# A minibinder at the surface of a DNA alkylation repair enzyme

The target was a DNA alkylation repair enzyme from the Terrabacteria group, or possibly one domain of it.

Target sequence: MDTKILLKLLEDQADPAKVPAMEAYMKNKFSLLGVQKPILKKIEREFFKSFIKNPIDWTFVEECWQQPYREFQYIAMDYLDKKKKELRPEDFPKLKELA

Starting binder sequence: MSPEERRMERARRLIKEWEREVEGMPEESRKLLKLLINVIKSMVDKGFDRELITGMARNVKTALIKEAKEKGLPKYVIDFIRRVVRQLEEALSQ

Predicted complex (target, then binder):
Amino acid sequence: MDTKILLKLLEDQADPAKVPAMEAYMKNKFSLLGVQKPILKKIEREFFKSFIKNPIDWTFVEECWQQPYREFQYIAMDYLDKKKKELRPEDFPKLKELA
Amino acid sequence: MSPEERRMERARRLIKEWEREVEGMPEESRKLLKLLINVIKSMVDKGFDRELITGMARNVKTALIKEAKEKGLPKYVIDFIRRVVRQLEEALSQ
Repeated sequence: MDTKILLKLLEDQADPAKVPAMEAYMKNKFSLLGVQKPILKKIEREFFKSFIKNPIDWTFVEECWQQPYREFQYIAMDYLDKKKKELRPEDFPKLKELA
Repeated sequence: MSPEERRMERARRLIKEWEREVEGMPEESRKLLKLLINVIKSMVDKGFDRELITGMARNVKTALIKEAKEKGLPKYVIDFIRRVVRQLEEALSQ
């Protein structure tokens, strides 16, 4: 999964006019692109669709975690939720390092 | 103290309680349970928001319950995993 493609999909659906209010509501602790949750979930379903049967893409998860925008960490968390039955104990040090 | 700071302080107290509880367990159970506790602790320490913390805790819970069953670990291990996530969700929801 390519985070550059994901960024473009998110930017196409972002509402930059809402970002100052969304960041103020979160007490300015997070950077946001401005993609609201219902739209974010729709993008996730389409983006994951052809990859969901592949093994866990840890490179994608790590790249999402390094992004400055919080939407990426929510997407990585939602991706892992869909794959949670495939998580193994040896994967958890990777989660600790990300966190 | 802001509401978010109170939520994280409650989570930190729970983490200390969980760490103390697992120290008395057999090594295999303790190592497994520390994986969950350590992910939660790291995210709280790094200032992640409550939605990400609880979402990741649920993901780890599902995997650990599967592993505990496959290893034939005692039921109290599974009960502990469930209780940790429930207590975390309660602490962060208020």

All structures and effects on binding described here were computed predictions, presumably reasonable but never measured.

## Helix 3 and the target's Y74–F92 surface

Trial 1 made N59Y+L64Y in the binder's helix 3. N59 had hydrogen-bonded to the backbone of target M77 and touched target L80 and D81, while L64 lay against target F92. Carrying both tyrosines, the binder was predicted to interact far more weakly than the starting design. No reliable pose emerged, so crowding by the large rings was only a conjecture.

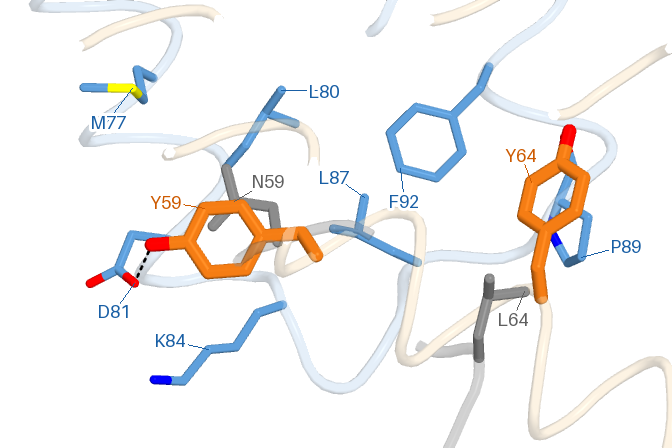
N59Y+L64Y near target M77, L80, D81 and F92, with old side chains in gray, new ones in orange and target residues in blue. Here and below, any dashes link polar atoms that lie close in one sampled model; the text counts only contacts that most of the models share.

Trial 2 made L52Y, replacing a leucine that rested on target R70, Q73, Y74 and M77. The substitution left the design a stronger predicted binder, and it became the incumbent, the best design so far. In a shifted pose, the tyrosine still met target Y74 and M77 and formed hydrogen bonds to target K37 and D78. It probably helped by reaching those charged groups with its hydroxyl while its ring preserved nonpolar contact.

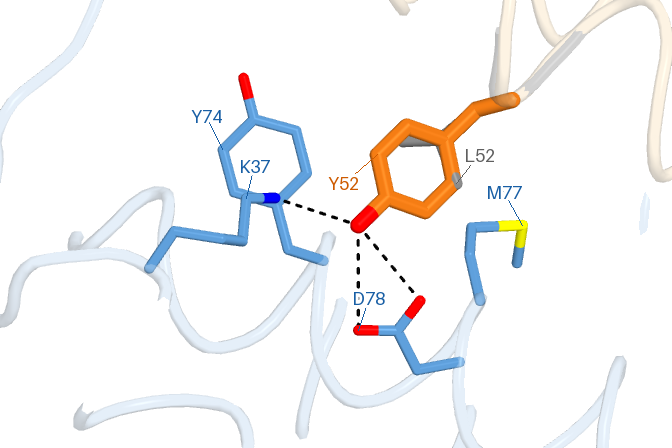
L52Y among target K37, Y74, M77 and D78, with the old binder laid onto the new pose.

Trial 3 made T62I, at a threonine with no consistent target contact in the incumbent. Applied to this binder, it yielded a looser predicted complex. The isoleucine found no regular partner either, so the contacts did not explain the loss.

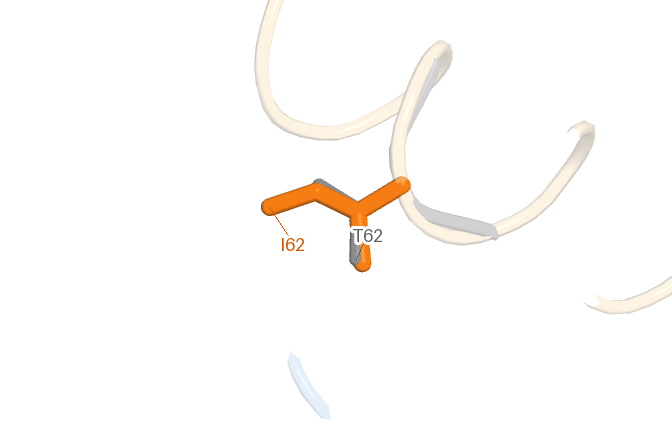
T62I, with no target residue close enough to be drawn.

Trial 4 made N59L, where the asparagine now hydrogen-bonded to target D81 and touched target K84. With leucine there, the computed interaction was far weaker than the incumbent's. Only the K84 contact remained, and the pose moved, separating binder L35 from target P89 and P93, and binder V39 from target L95. A hydrogen bond had apparently been surrendered without enough nonpolar burial in return.

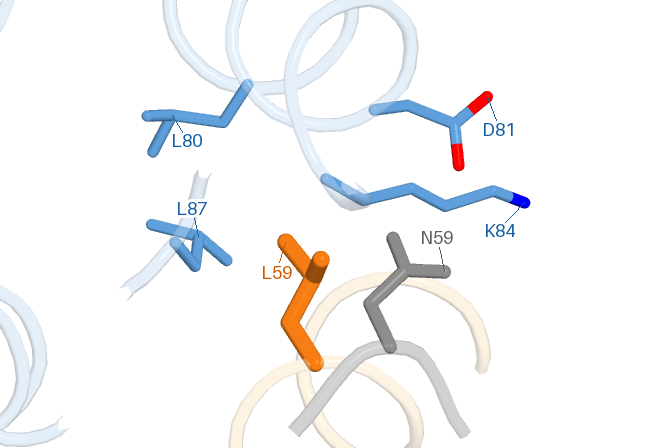
N59L beside target L80, D81, K84 and L87.

## Helices 2 and 3 along the target's P89–A99 segment

Trial 5 made L35E in helix 2, where the leucine covered target P89, F92 and P93. This left the design a far weaker binder in the prediction. Glutamate retained only F92, suggesting that a carboxylate with no charged partner was a poor replacement on that nonpolar patch.

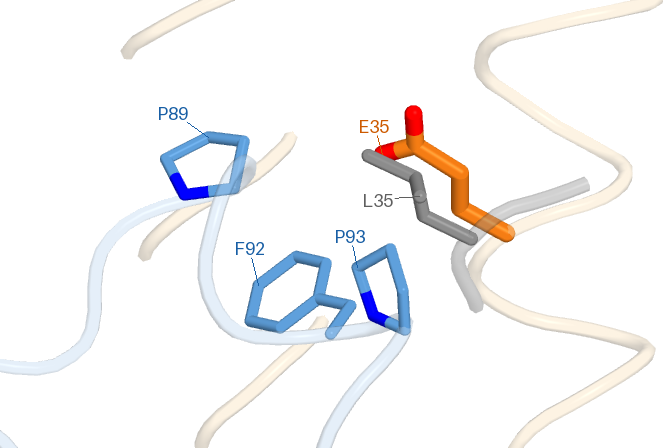
L35E against target P89, F92 and P93.

Trial 6 combined S42L+Y52F+V60M. S42 had hydrogen-bonded to the backbone of target L95 and touched target K96, Y52 had bonded to target K37 and D78, and V60 had met target F92. Together the substitutions yielded a far looser predicted binder, which could not be placed reliably on the target. Removing two hydrogen-bonding hydroxyls may have mattered, but no single cause could be isolated.

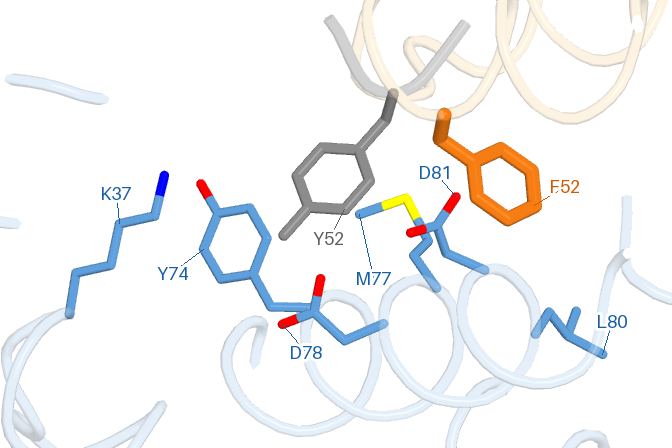
Y52F near target K37, Y74, M77 and D78.

Trial 7 paired S42R+N59L, replacing the serine bonded to the backbone of target L95 and the asparagine bonded to target D81. Carrying the pair, the binder formed a weaker modelled interaction than the incumbent. The pose shifted, with R42 bonding to the backbone of target A99 and L59 touching target L80 and K84. These gains seemingly failed to offset the lost bonds and helix 2's departure from target P89, P93 and L95.

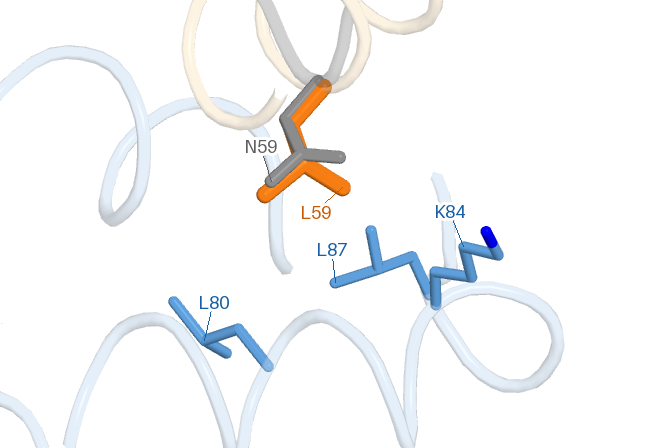
N59L beside target L80, K84 and L87, with the old binder laid onto the new pose.

Trial 8 made V60G, removing a side chain that leaned on target F92. The result was a far weaker predicted binder. Glycine hardly reached the ring, and binder M56 lost target L80. Despite new contacts at target A99, this version of the interface appeared to depend on the valine's packing or its support of the helix.

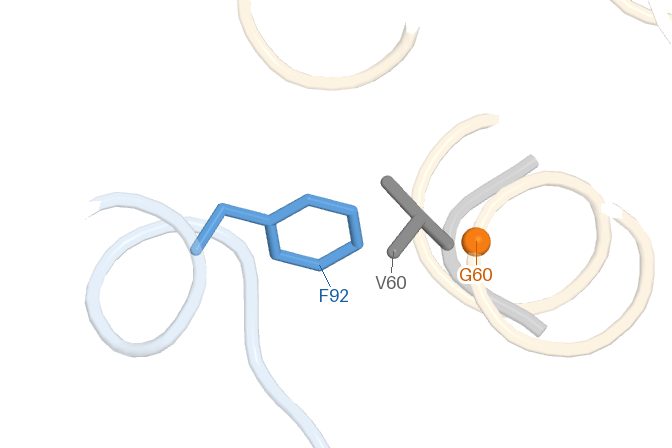
V60G opposite target F92.

Trial 9 made Y52W+A63F, at the tyrosine bonded to target K37 and D78 and an alanine touching target F92. Applied to the incumbent, the pair yielded far looser computed binding. There was no trustworthy pose to inspect, although either enlarged side chain might have been too bulky.

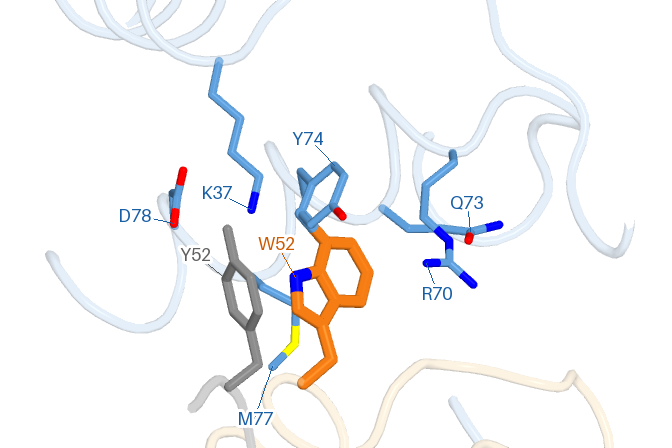
Y52W among target K37, R70, Y74, M77 and D78.

Trial 10 combined L35E+N59L+T62I. L35 had covered target P89, F92 and P93, N59 had engaged target D81 and K84, and T62 had lacked a steady partner. Carrying all three substitutions, the binder formed a stronger predicted interaction and became the incumbent.

In a new pose, E35 kept target F92 and made a salt bridge with target K96. L59 settled among target L80, D81, L87 and L95, and I62 reached target K84. Each substitution had been harmful alone. Together they apparently favored a placement that gave the glutamate a countercharge and the leucine a largely nonpolar pocket.

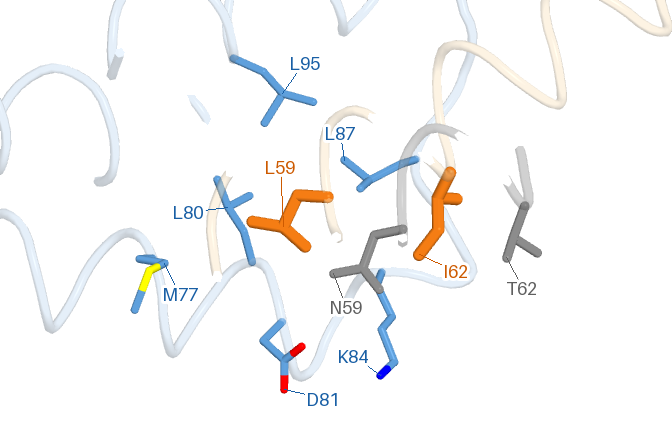
N59L+T62I near target L80, D81, K84, L87 and L95.

## Around target F92 and K96

Trial 11 repeated V60G in the new incumbent, where the valine touched target F92 and L95. It left the design about as good a predicted binder, and the incumbent was retained. Glycine only grazed both residues, while binder A63 came onto F92. The neighboring L59 may now have supplied enough packing to make the valine dispensable.

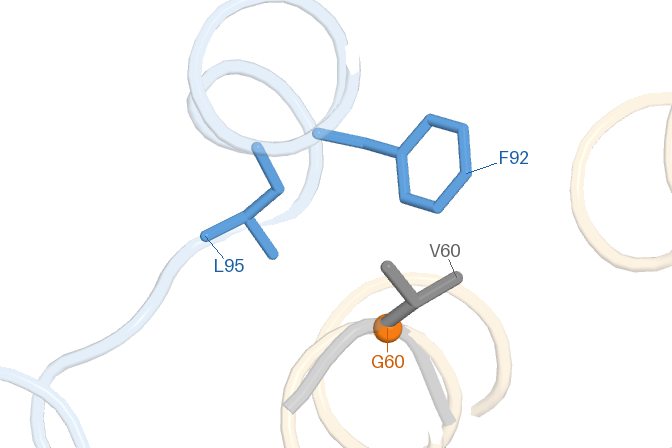
V60G opposite target F92 and L95.

Trial 12 made E35Y+V39T+M56F. E35 and V39 had both contacted target F92 and K96, the glutamate through its salt bridge, and M56 had lain against target M77, L95 and L98. The combination yielded a far looser binder in the model. Y35 and F56 kept their predecessors' neighbors, but the salt bridge vanished and T39 touched target A99 instead. Loss of the charge pair was a plausible contributor, inseparable here from the other changes.

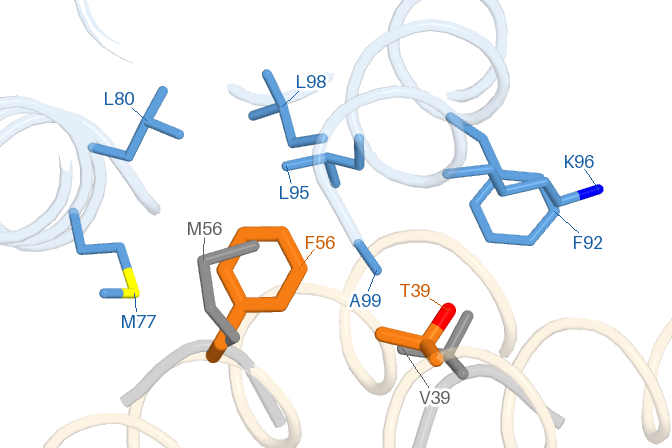
V39T+M56F near target M77, F92, L95, K96, L98 and A99.

Trial 13 made L64E, at a leucine resting on target F92. Carrying this glutamate, the binder was expected to interact more weakly than the incumbent. E64 still touched the ring, but binder V39 no longer did. Unlike E35, this carboxylate gained no salt bridge, so it probably paid an uncompensated cost for shedding water beside a nonpolar surface.

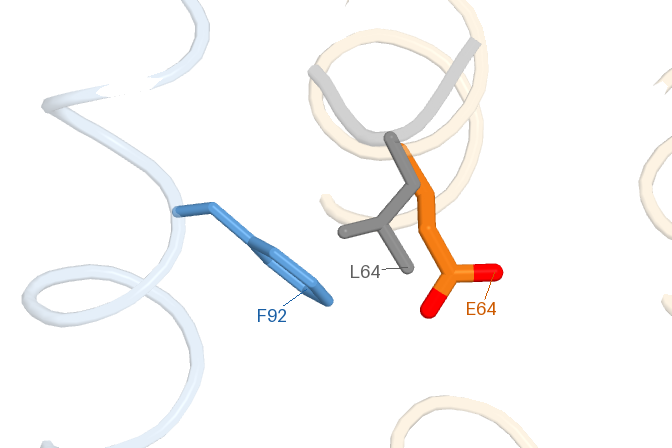
L64E beside target F92.

Trial 14 made E35F alone, replacing the glutamate that touched target F92 and paired with target K96. It left the design a far weaker computed binder. Phenylalanine contacted both residues but could form no salt bridge, while binder V39 lost both and binder M56 lost target L95. In this pose, charge pairing at position 35 seemed more valuable than added nonpolar surface.

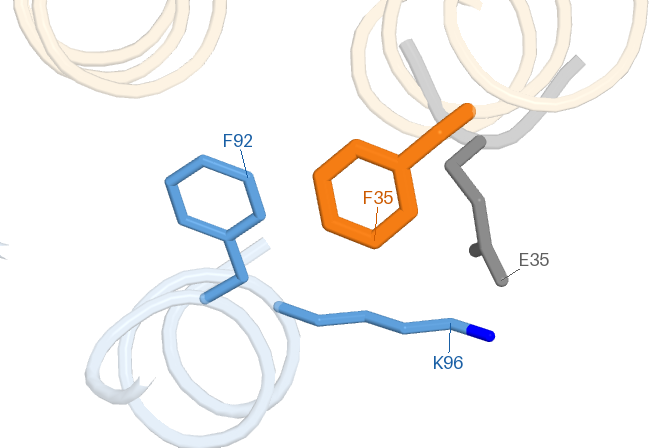
E35F beside target F92 and K96.

## The length of helix 3 and the binder's N-terminus

Trial 15 made E67K, reversing the charge of a residue lying against target P89. Applied to this binder, it yielded a design predicted to be roughly equivalent, and it was not kept. Lysine preserved the proline contact, which presumably relied on the aliphatic stem common to both side chains.

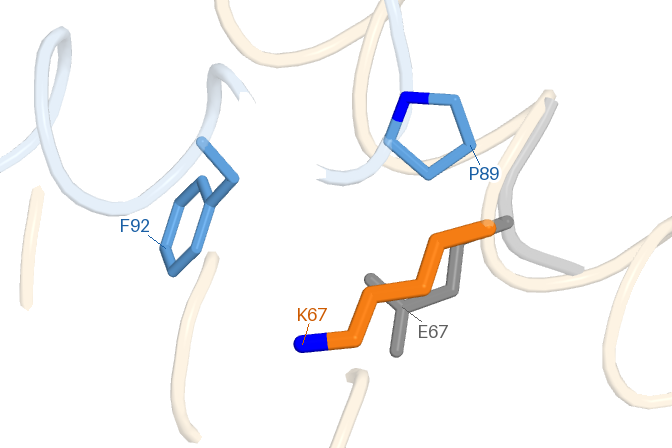
E67K near target P89 and F92.

Trial 16 made Y52L+G55T. Y52 now rested on target R70, Q73, Y74 and M77 and hydrogen-bonded to the backbone of target L98, whereas G55 scarcely reached target M77. Carrying the pair, the binder formed a stronger predicted interaction and became the incumbent.

L52 gave up the hydrogen bond but kept the other contacts. T55 and binder L59 both closed onto target M77, and binder E51 met target Y74, though close to the like charge of target D78. Better enclosure of the methionine was a likely benefit, but neither substitution was tested alone. The tyrosine had already lost its bonds to target K37 and D78, which may explain why it was no longer needed.

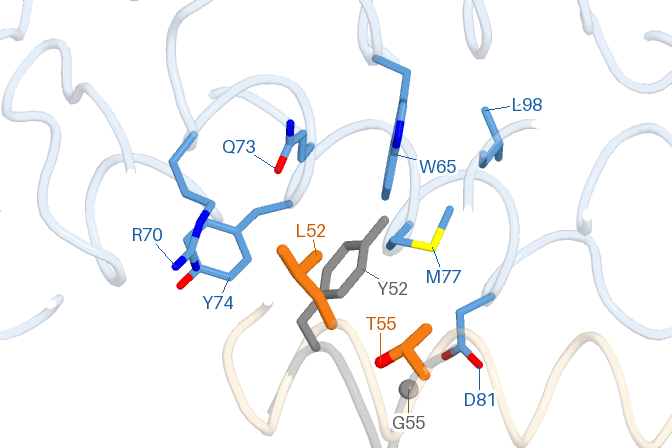
Y52L+G55T among target R70, Q73, Y74 and M77.

Trial 17 made V60G again, with the valine still against target F92 and L95. This left an about equally good binder by prediction, and the incumbent kept its valine. Glycine made only marginal contact, while binder A63 gained target F92 and binder M56 gained target W65. Surrounding residues again seemed able to compensate.

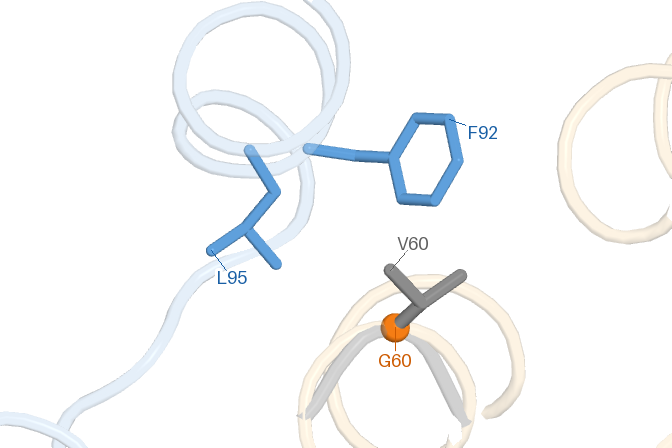
V60G beside target F92 and L95.

Trial 18 combined E35Q+L59N+V60G. E35 had paired with target K96, L59 had nestled among target M77, L80, K84, L87 and L95, and V60 had touched target F92 and L95. Applied together, the substitutions yielded a looser modelled binder. Q35 kept F92 without the salt bridge, N59 retained only L80 and L87, and G60 made little contact. Because V60G alone had been tolerated, the other two substitutions were the likelier causes, perhaps partly by making the valine necessary again.

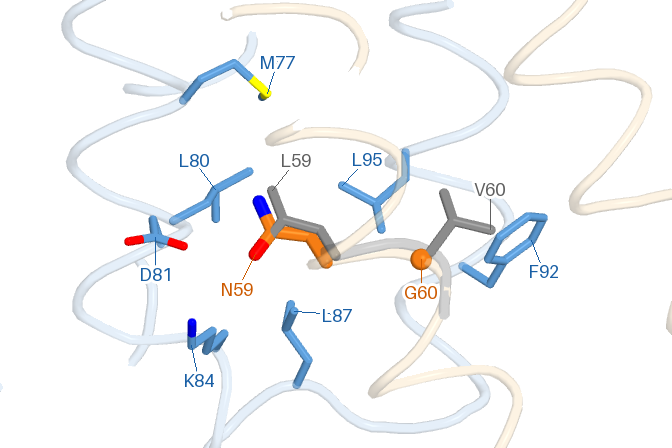
L59N+V60G near target M77, L80, L87, F92 and L95.

Trial 19 made S2W in the binder's N-terminal loop, where serine only brushed target K27. With tryptophan, the predicted interaction roughly matched that of the incumbent, which stayed in place. The ring lay against K27, but a contact from a presumably mobile terminus appeared to add little.

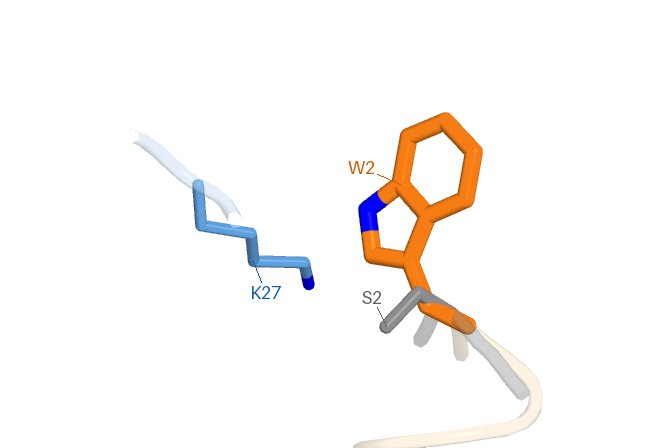
S2W beside target K27.

## The interface as a whole

The best design was that of trial 16, predicted to bind far better than the start and with a confidently modelled interface. It carried L35E+G55T+N59L+T62I, position 52 having returned to leucine.

Final binder sequence: MSPEERRMERARRLIKEWEREVEGMPEESRKLLKELINVIKSMVDKGFDRELITTMARLVKIALIKEAKEKGLPKYVIDFIRRVVRQLEEALSQ

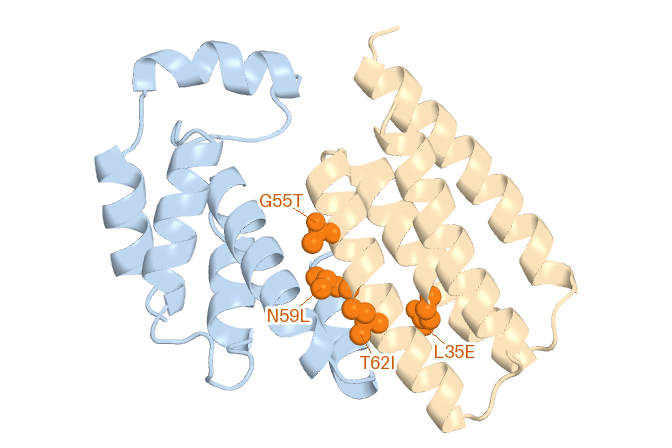
The whole final complex, with the target in pale blue, the binder in pale orange and side chains that differ from the start as orange spheres.

The predictions favored a largely aliphatic face on binder helix 3. L52, T55, M56 and L59 surrounded target M77, with L59 extending to target L80, L87 and L95 and I62 lying along target K84. Binder V39, V60 and L64 covered target F92. Complementary charges bordered this core, pairing binder E35, D49 and E51 with target K96, R70 and K37 respectively, although only the first pair was probed. Binder K46 and K66, also untested, bonded to the target backbone.

Glutamate at binder position 35, leucine at 59 and isoleucine at 62 were favored as a set and disfavored singly. With that set present, position 60 tolerated glycine, and positions 2 and 67 accepted the changes tried. The predictions argued against an aromatic ring in place of the paired E35, an unpartnered carboxylate beside target F92, and the paired aromatic enlargements tried on helix 3. They favored moderately sized, mostly nonpolar side chains at the center, with acidic ones placed where the target offered a positive charge.